The target was a hemerythrin-like domain-containing protein from Pseudomonadota.

Target sequence: MSTIVDFLGADHRACDDLFASAEAAAAQKNWDSARTLFTRFHEAMEHHLTMEEEVLFPAFEKRPGMAAGPTQVMRSEHVQMRGLMDDMANAVAASNRDGYLGLSETLNMLMQQHNLKEENMLYPMSDQVLNSERDGLIRTMEGMAR

Starting minibinder: LSPRRERFGFMSREEIESILLGMRADIERSDAEYHEELAGELSPEEIAAEYEMIEMFKARFEEKMPQV

All structures and binding changes here were computed by a model rather than measured.

The first swap, M23E in the binder's second helix, was a predicted loss against the starting design, which remained the parent. Neither version could be placed reliably on the target, so contacts offered no explanation. Trading an oily methionine for a charged glutamate may have made this position harder to bury.

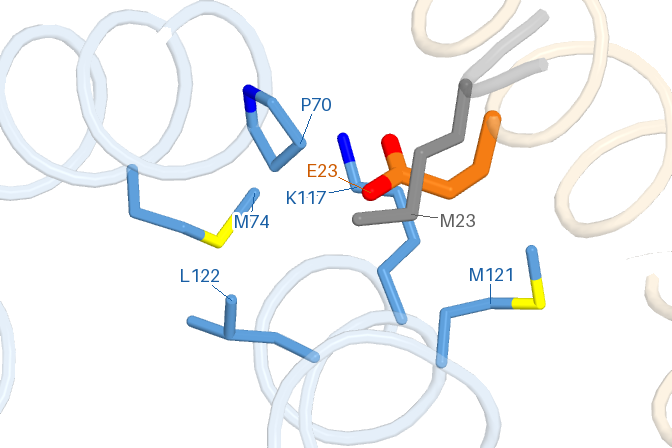
M23E near target Pro70, Met74, Lys117 and Met121, with the old side chain in gray, the new one in orange and target residues in blue. Throughout, dashed lines are the polar contacts of just the one model drawn; the discussion ignores those that don't recur across predictions.

The I19W variant, a turn earlier on that helix, was predicted to bind worse. Its position on the target was also uncertain, so it is only a guess that tryptophan was too bulky.

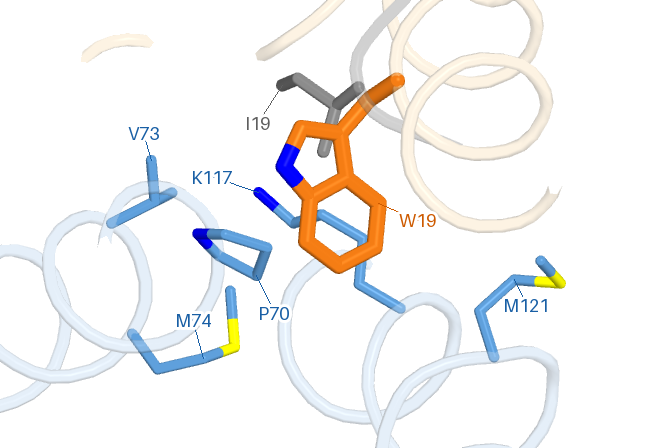
I19W near target Pro70, Val73 and Met121, with the old binder laid onto the new pose.

E50S altered the third helix and tightened the modelled grip, making this variant the parent. The binder now settled into a definite position, with its Ser50 just grazing Gly65 in a target loop. So faint a contact explained little, though a small, neutral side chain may have been easier to fit beside the loop than glutamate.

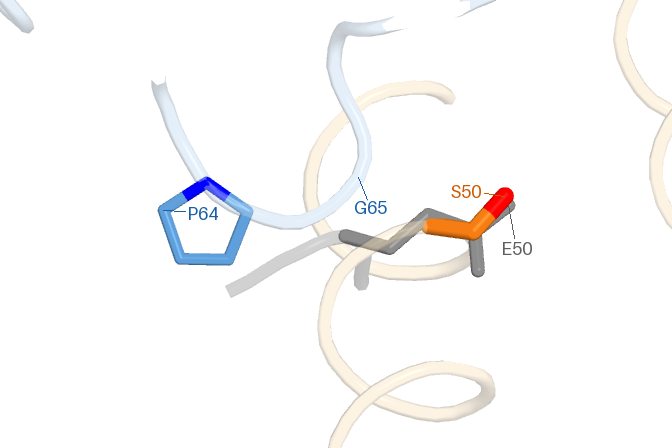
E50S beside target Pro64 and Gly65.

D31V, in the second helix, was predicted to enhance affinity greatly and was carried forward. The aspartate had brushed target Ala68, and the valine brushed both Ala68 and Gly69. Nearby, binder Ile27 gained packing against target Gly69 and binder Ser30 hydrogen-bonded to that glycine's backbone, although binder Phe57 lost contact with target Pro70 and Met125. Removing the charge plausibly let the helix sit more snugly against the loop.

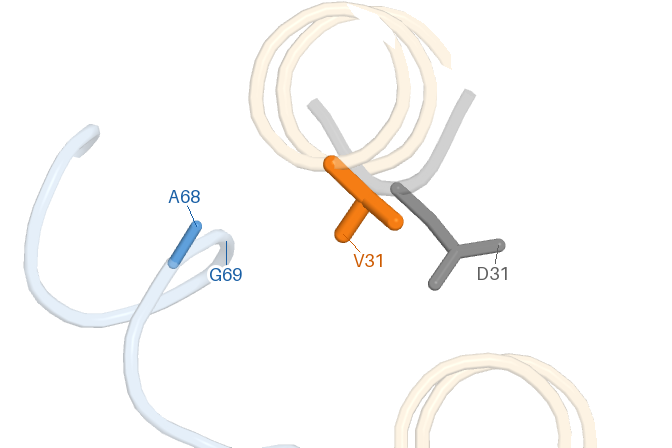
D31V beside target Ala68 and Gly69.

Pairing M23K with Y34L in the second helix gave a large predicted loss. In the parent, Met23 lay against target Lys117 and Met121, and Tyr34 against target Ala67 and Ala68. The variant had no dependable placement. The new lysine might have repelled target Lys117, but the pair could not show which swap was responsible.

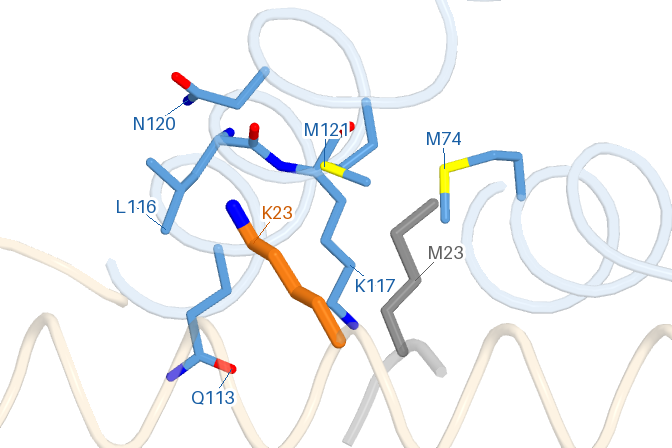
M23K near target Met74, Lys117 and Met121, with the variant laid onto the parent's pose.

The I19V variant was expected to bind about as well as the parent and was not kept. Valine reached target Gln113, Leu116 and Lys117 just as isoleucine had, while binder Met11 shifted from target Gln112 to Leu116. Isoleucine's extra carbon seemed dispensable.

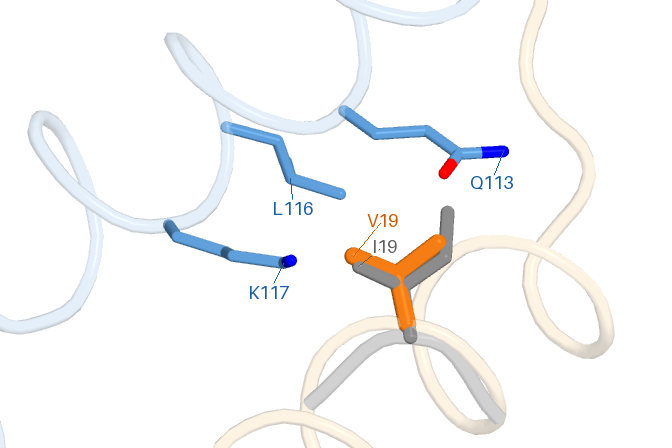
I19V against target Gln113, Leu116 and Lys117.

With D26M in the second helix, the predicted grip loosened. Both side chains rested on target Val73. Binder Phe8 picked up target Asn115 and Leu116, and binder Phe10 replaced Met11 against target Gln112. These contacts did not account for the loss.

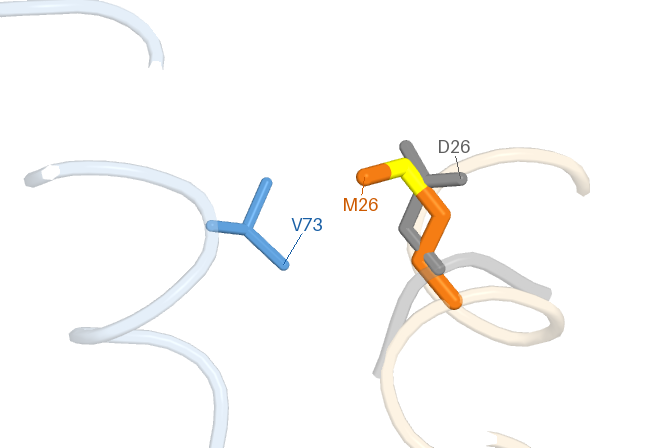
D26M beside target Val73.

Y34L on its own sharply reduced the computed affinity. Tyrosine had covered target Ala67 and Ala68, whereas leucine reached only Ala68, and binder Ser30 lost its hydrogen bond to target Gly69. New contacts from binder Phe8 and Phe10 did not compensate. Alanines leave a loop's backbone fairly exposed, and a broad aromatic ring probably covered that surface better than a shorter, branched side chain.

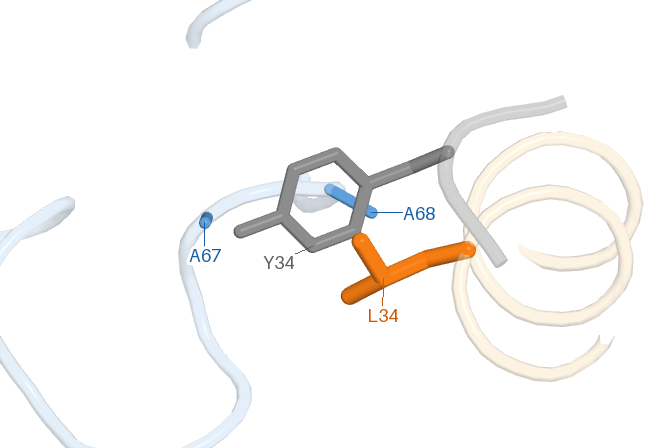
Y34L beside target Ala67 and Ala68.

The modelled outcome for I27S, in the second helix, was a heavy loss. Isoleucine had nestled against target Gly69 and Pro70, and with serine the binder could no longer be positioned with confidence. A small, polar side chain presumably left too little nonpolar surface at the spot where the target's loop enters a helix.

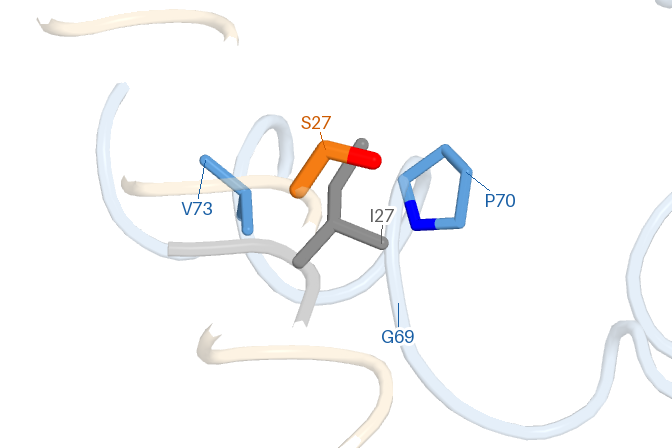
I27S near target Gly69, Pro70 and Val73, with the variant laid onto the parent's pose.

The variant combining I19V with the third-helix swap F57N was predicted to bind far worse. Binder Val19 kept isoleucine's partners, but where Phe57 had pressed on target Met121, asparagine only skimmed Met121 and Met125. Binder Ile27 and Ser30 also lost their hold on target Gly69. Since I19V alone had made little difference, suspicion fell on F57N.

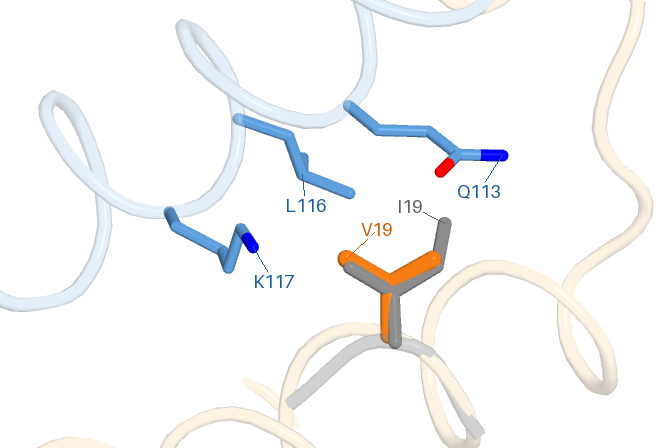
I19V with target Gln113, Leu116 and Lys117.

Swapping in I16W on the second helix and M53I on the third greatly loosened the computed grip. Tryptophan met target Leu116, as isoleucine had. Binder Met53, however, had spanned target Met66, Pro70 and Met125, and its replacement retained only Met66. Among other shifts, binder Ile27 left target Gly69 and binder Met56 left target Met125. Losing methionine's flexible reach was a plausible cause, but neither swap was tried alone.

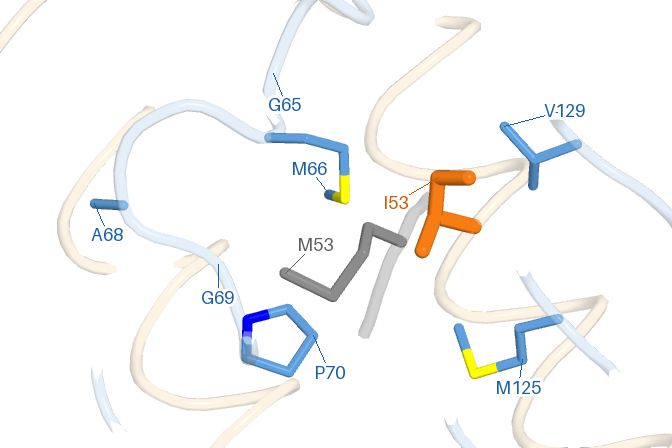
M53I among target residues including Met66, Pro70 and Met125.

F57N by itself cut the predicted affinity severely. Again, firm contact with target Met121 gave way to light touches on Met121 and Met125, and binder Ile27 and Ser30 let go of target Gly69. This swap was therefore enough for a large loss without I19V, probably because a small polar amide is a poor substitute for a phenyl ring among methionines.

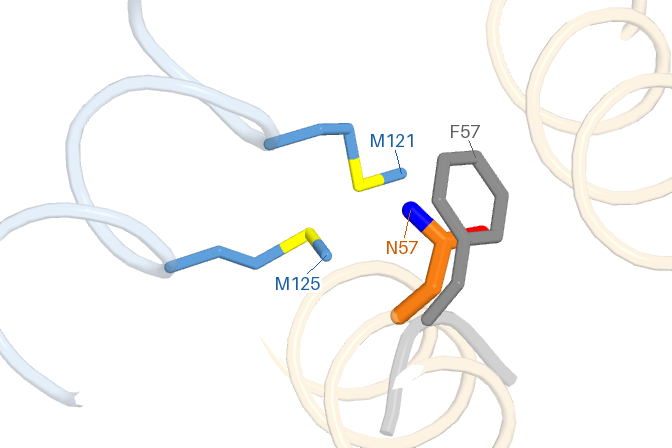
F57N beside target Met121 and Met125.

M23Y with R24I, adjacent swaps in the second helix, brought a predicted gain, and the variant became the parent. Tyrosine kept methionine's contacts with target Lys117 and Met121, added Pro70, Val73 and Met74, and hydrogen-bonded to the Pro70 backbone. Binder Arg24 had lacked a steady partner, whereas isoleucine leaned on target Met121. Both uncharged replacements appeared to suit this largely nonpolar patch, consistent with the earlier losses involving charge at binder position 23, but the credit could not be divided.

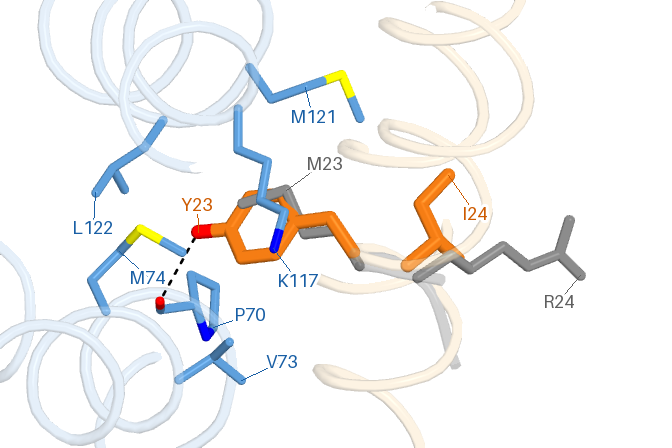
M23Y and R24I near target Pro70, Val73, Met74, Lys117 and Met121.

The R7Y variant, in the first helix, was modelled as binding much like the parent and was set aside. Arginine had only grazed target Asp16 and Gln112, and tyrosine found no lasting contact, while binder Phe8 slipped off target Leu116. Neither side chain at position 7 seemed to contribute much.

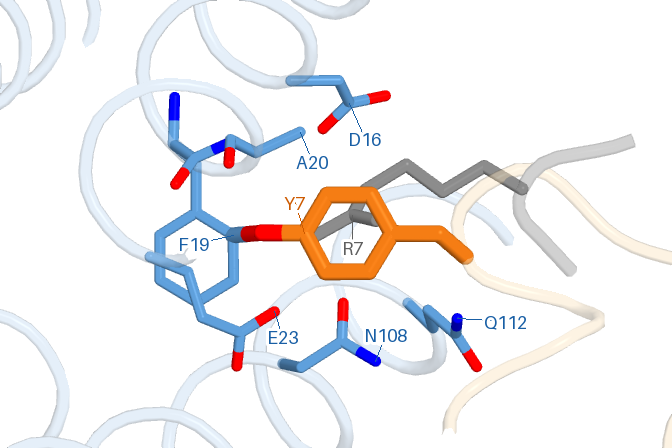
R7Y near target Asp16, Phe19 and Gln112.

K64Q changed the third helix and left the expected grip about as it was, so the parent stayed. Lysine had touched and hydrogen-bonded to target Asn120, and glutamine did likewise, bonding to its backbone. The positive charge was apparently unnecessary.

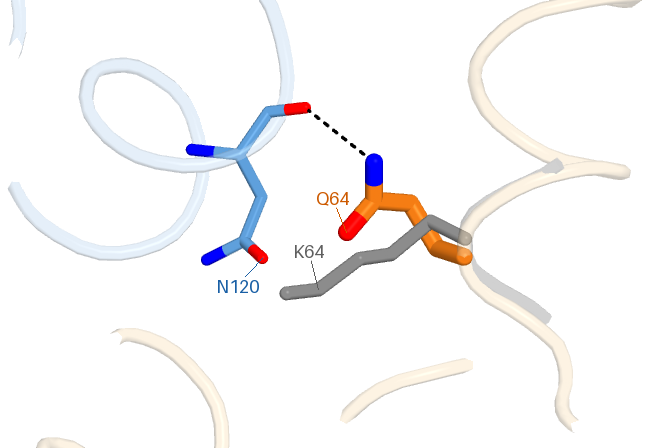
K64Q beside target Asn120.

R4N in the first helix, together with I27R, was predicted to reduce affinity greatly. Binder Arg4 had sat near the similarly charged target Arg13, while asparagine hydrogen-bonded to target Asp16. Binder Arg27 kept isoleucine's contacts with target Gly69 and Pro70 and added hydrogen bonds to the backbone of Ala68 and Gly69. However, binder Tyr23 lost its packing against target Pro70, and binder Asp26 left target Val73. Burying arginine's charge may have cost more than the new bonds repaid, which would fit the poor showing of polar serine there, though neither swap was isolated.

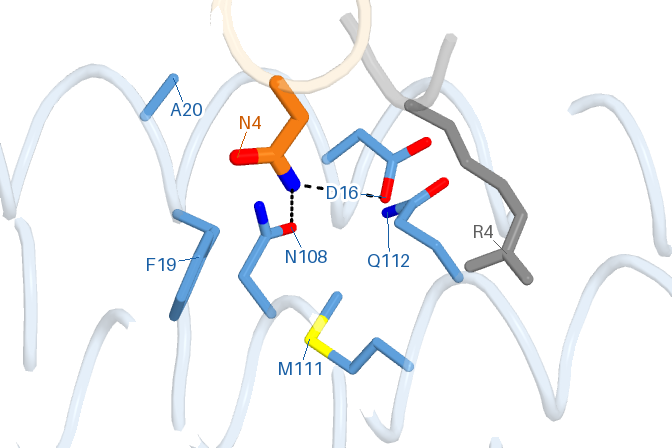
R4N near target Asp16, Phe19 and Gln112, with the old binder laid onto the new pose.

The best design overall carried M23Y, R24I, D31V and E50S. It had a confidently modelled interface and was predicted to bind far better than the start.

Final sequence: LSPRRERFGFMSREEIESILLGYIADIERSVAEYHEELAGELSPEEIAASYEMIEMFKARFEEKMPQV

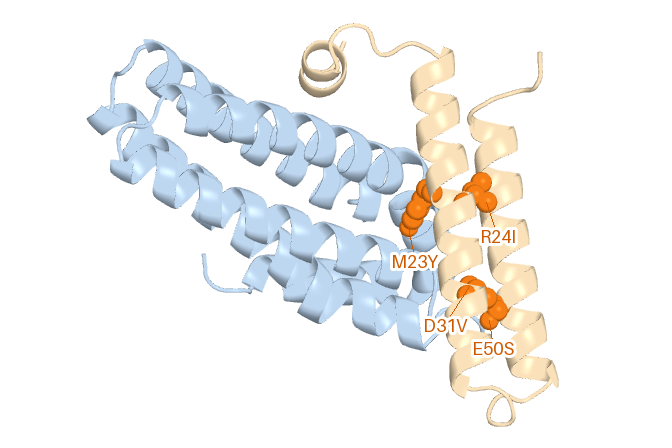
The whole final complex, with the target in pale blue, the binder in pale orange and the side chains that differ from the start as orange spheres.

The predictions favored a binder that covered the target's loop from Pro64 to Gly69 and the nonpolar surface around Pro70, Met121 and Met125. On the binder's second helix, that meant a hydrophobic Ile27, an aromatic Tyr34 and a Ser30 able to hydrogen-bond to the loop's backbone, along with the pairing of Tyr23 and Ile24. A compact branched residue, isoleucine or valine, served at position 19. On the third helix, they favored the ring of Phe57 and, less certainly, the flexible reach of Met53. Beside the loop, modest uncharged side chains at binder positions 31 and 50 did better than acidic ones, while positions 7 and 64 tolerated the swaps tried.

The models argued against charge at binder position 23, polar residues at 27 or 57, a bulky ring at 19 and losing the ring at 34. Extra hydrophobicity or hydrogen bonding was no guarantee of better predicted binding: methionine did worse than aspartate at 26, and new hydrogen bonds did not rescue a variant that disturbed the packing around target Pro70 and Val73.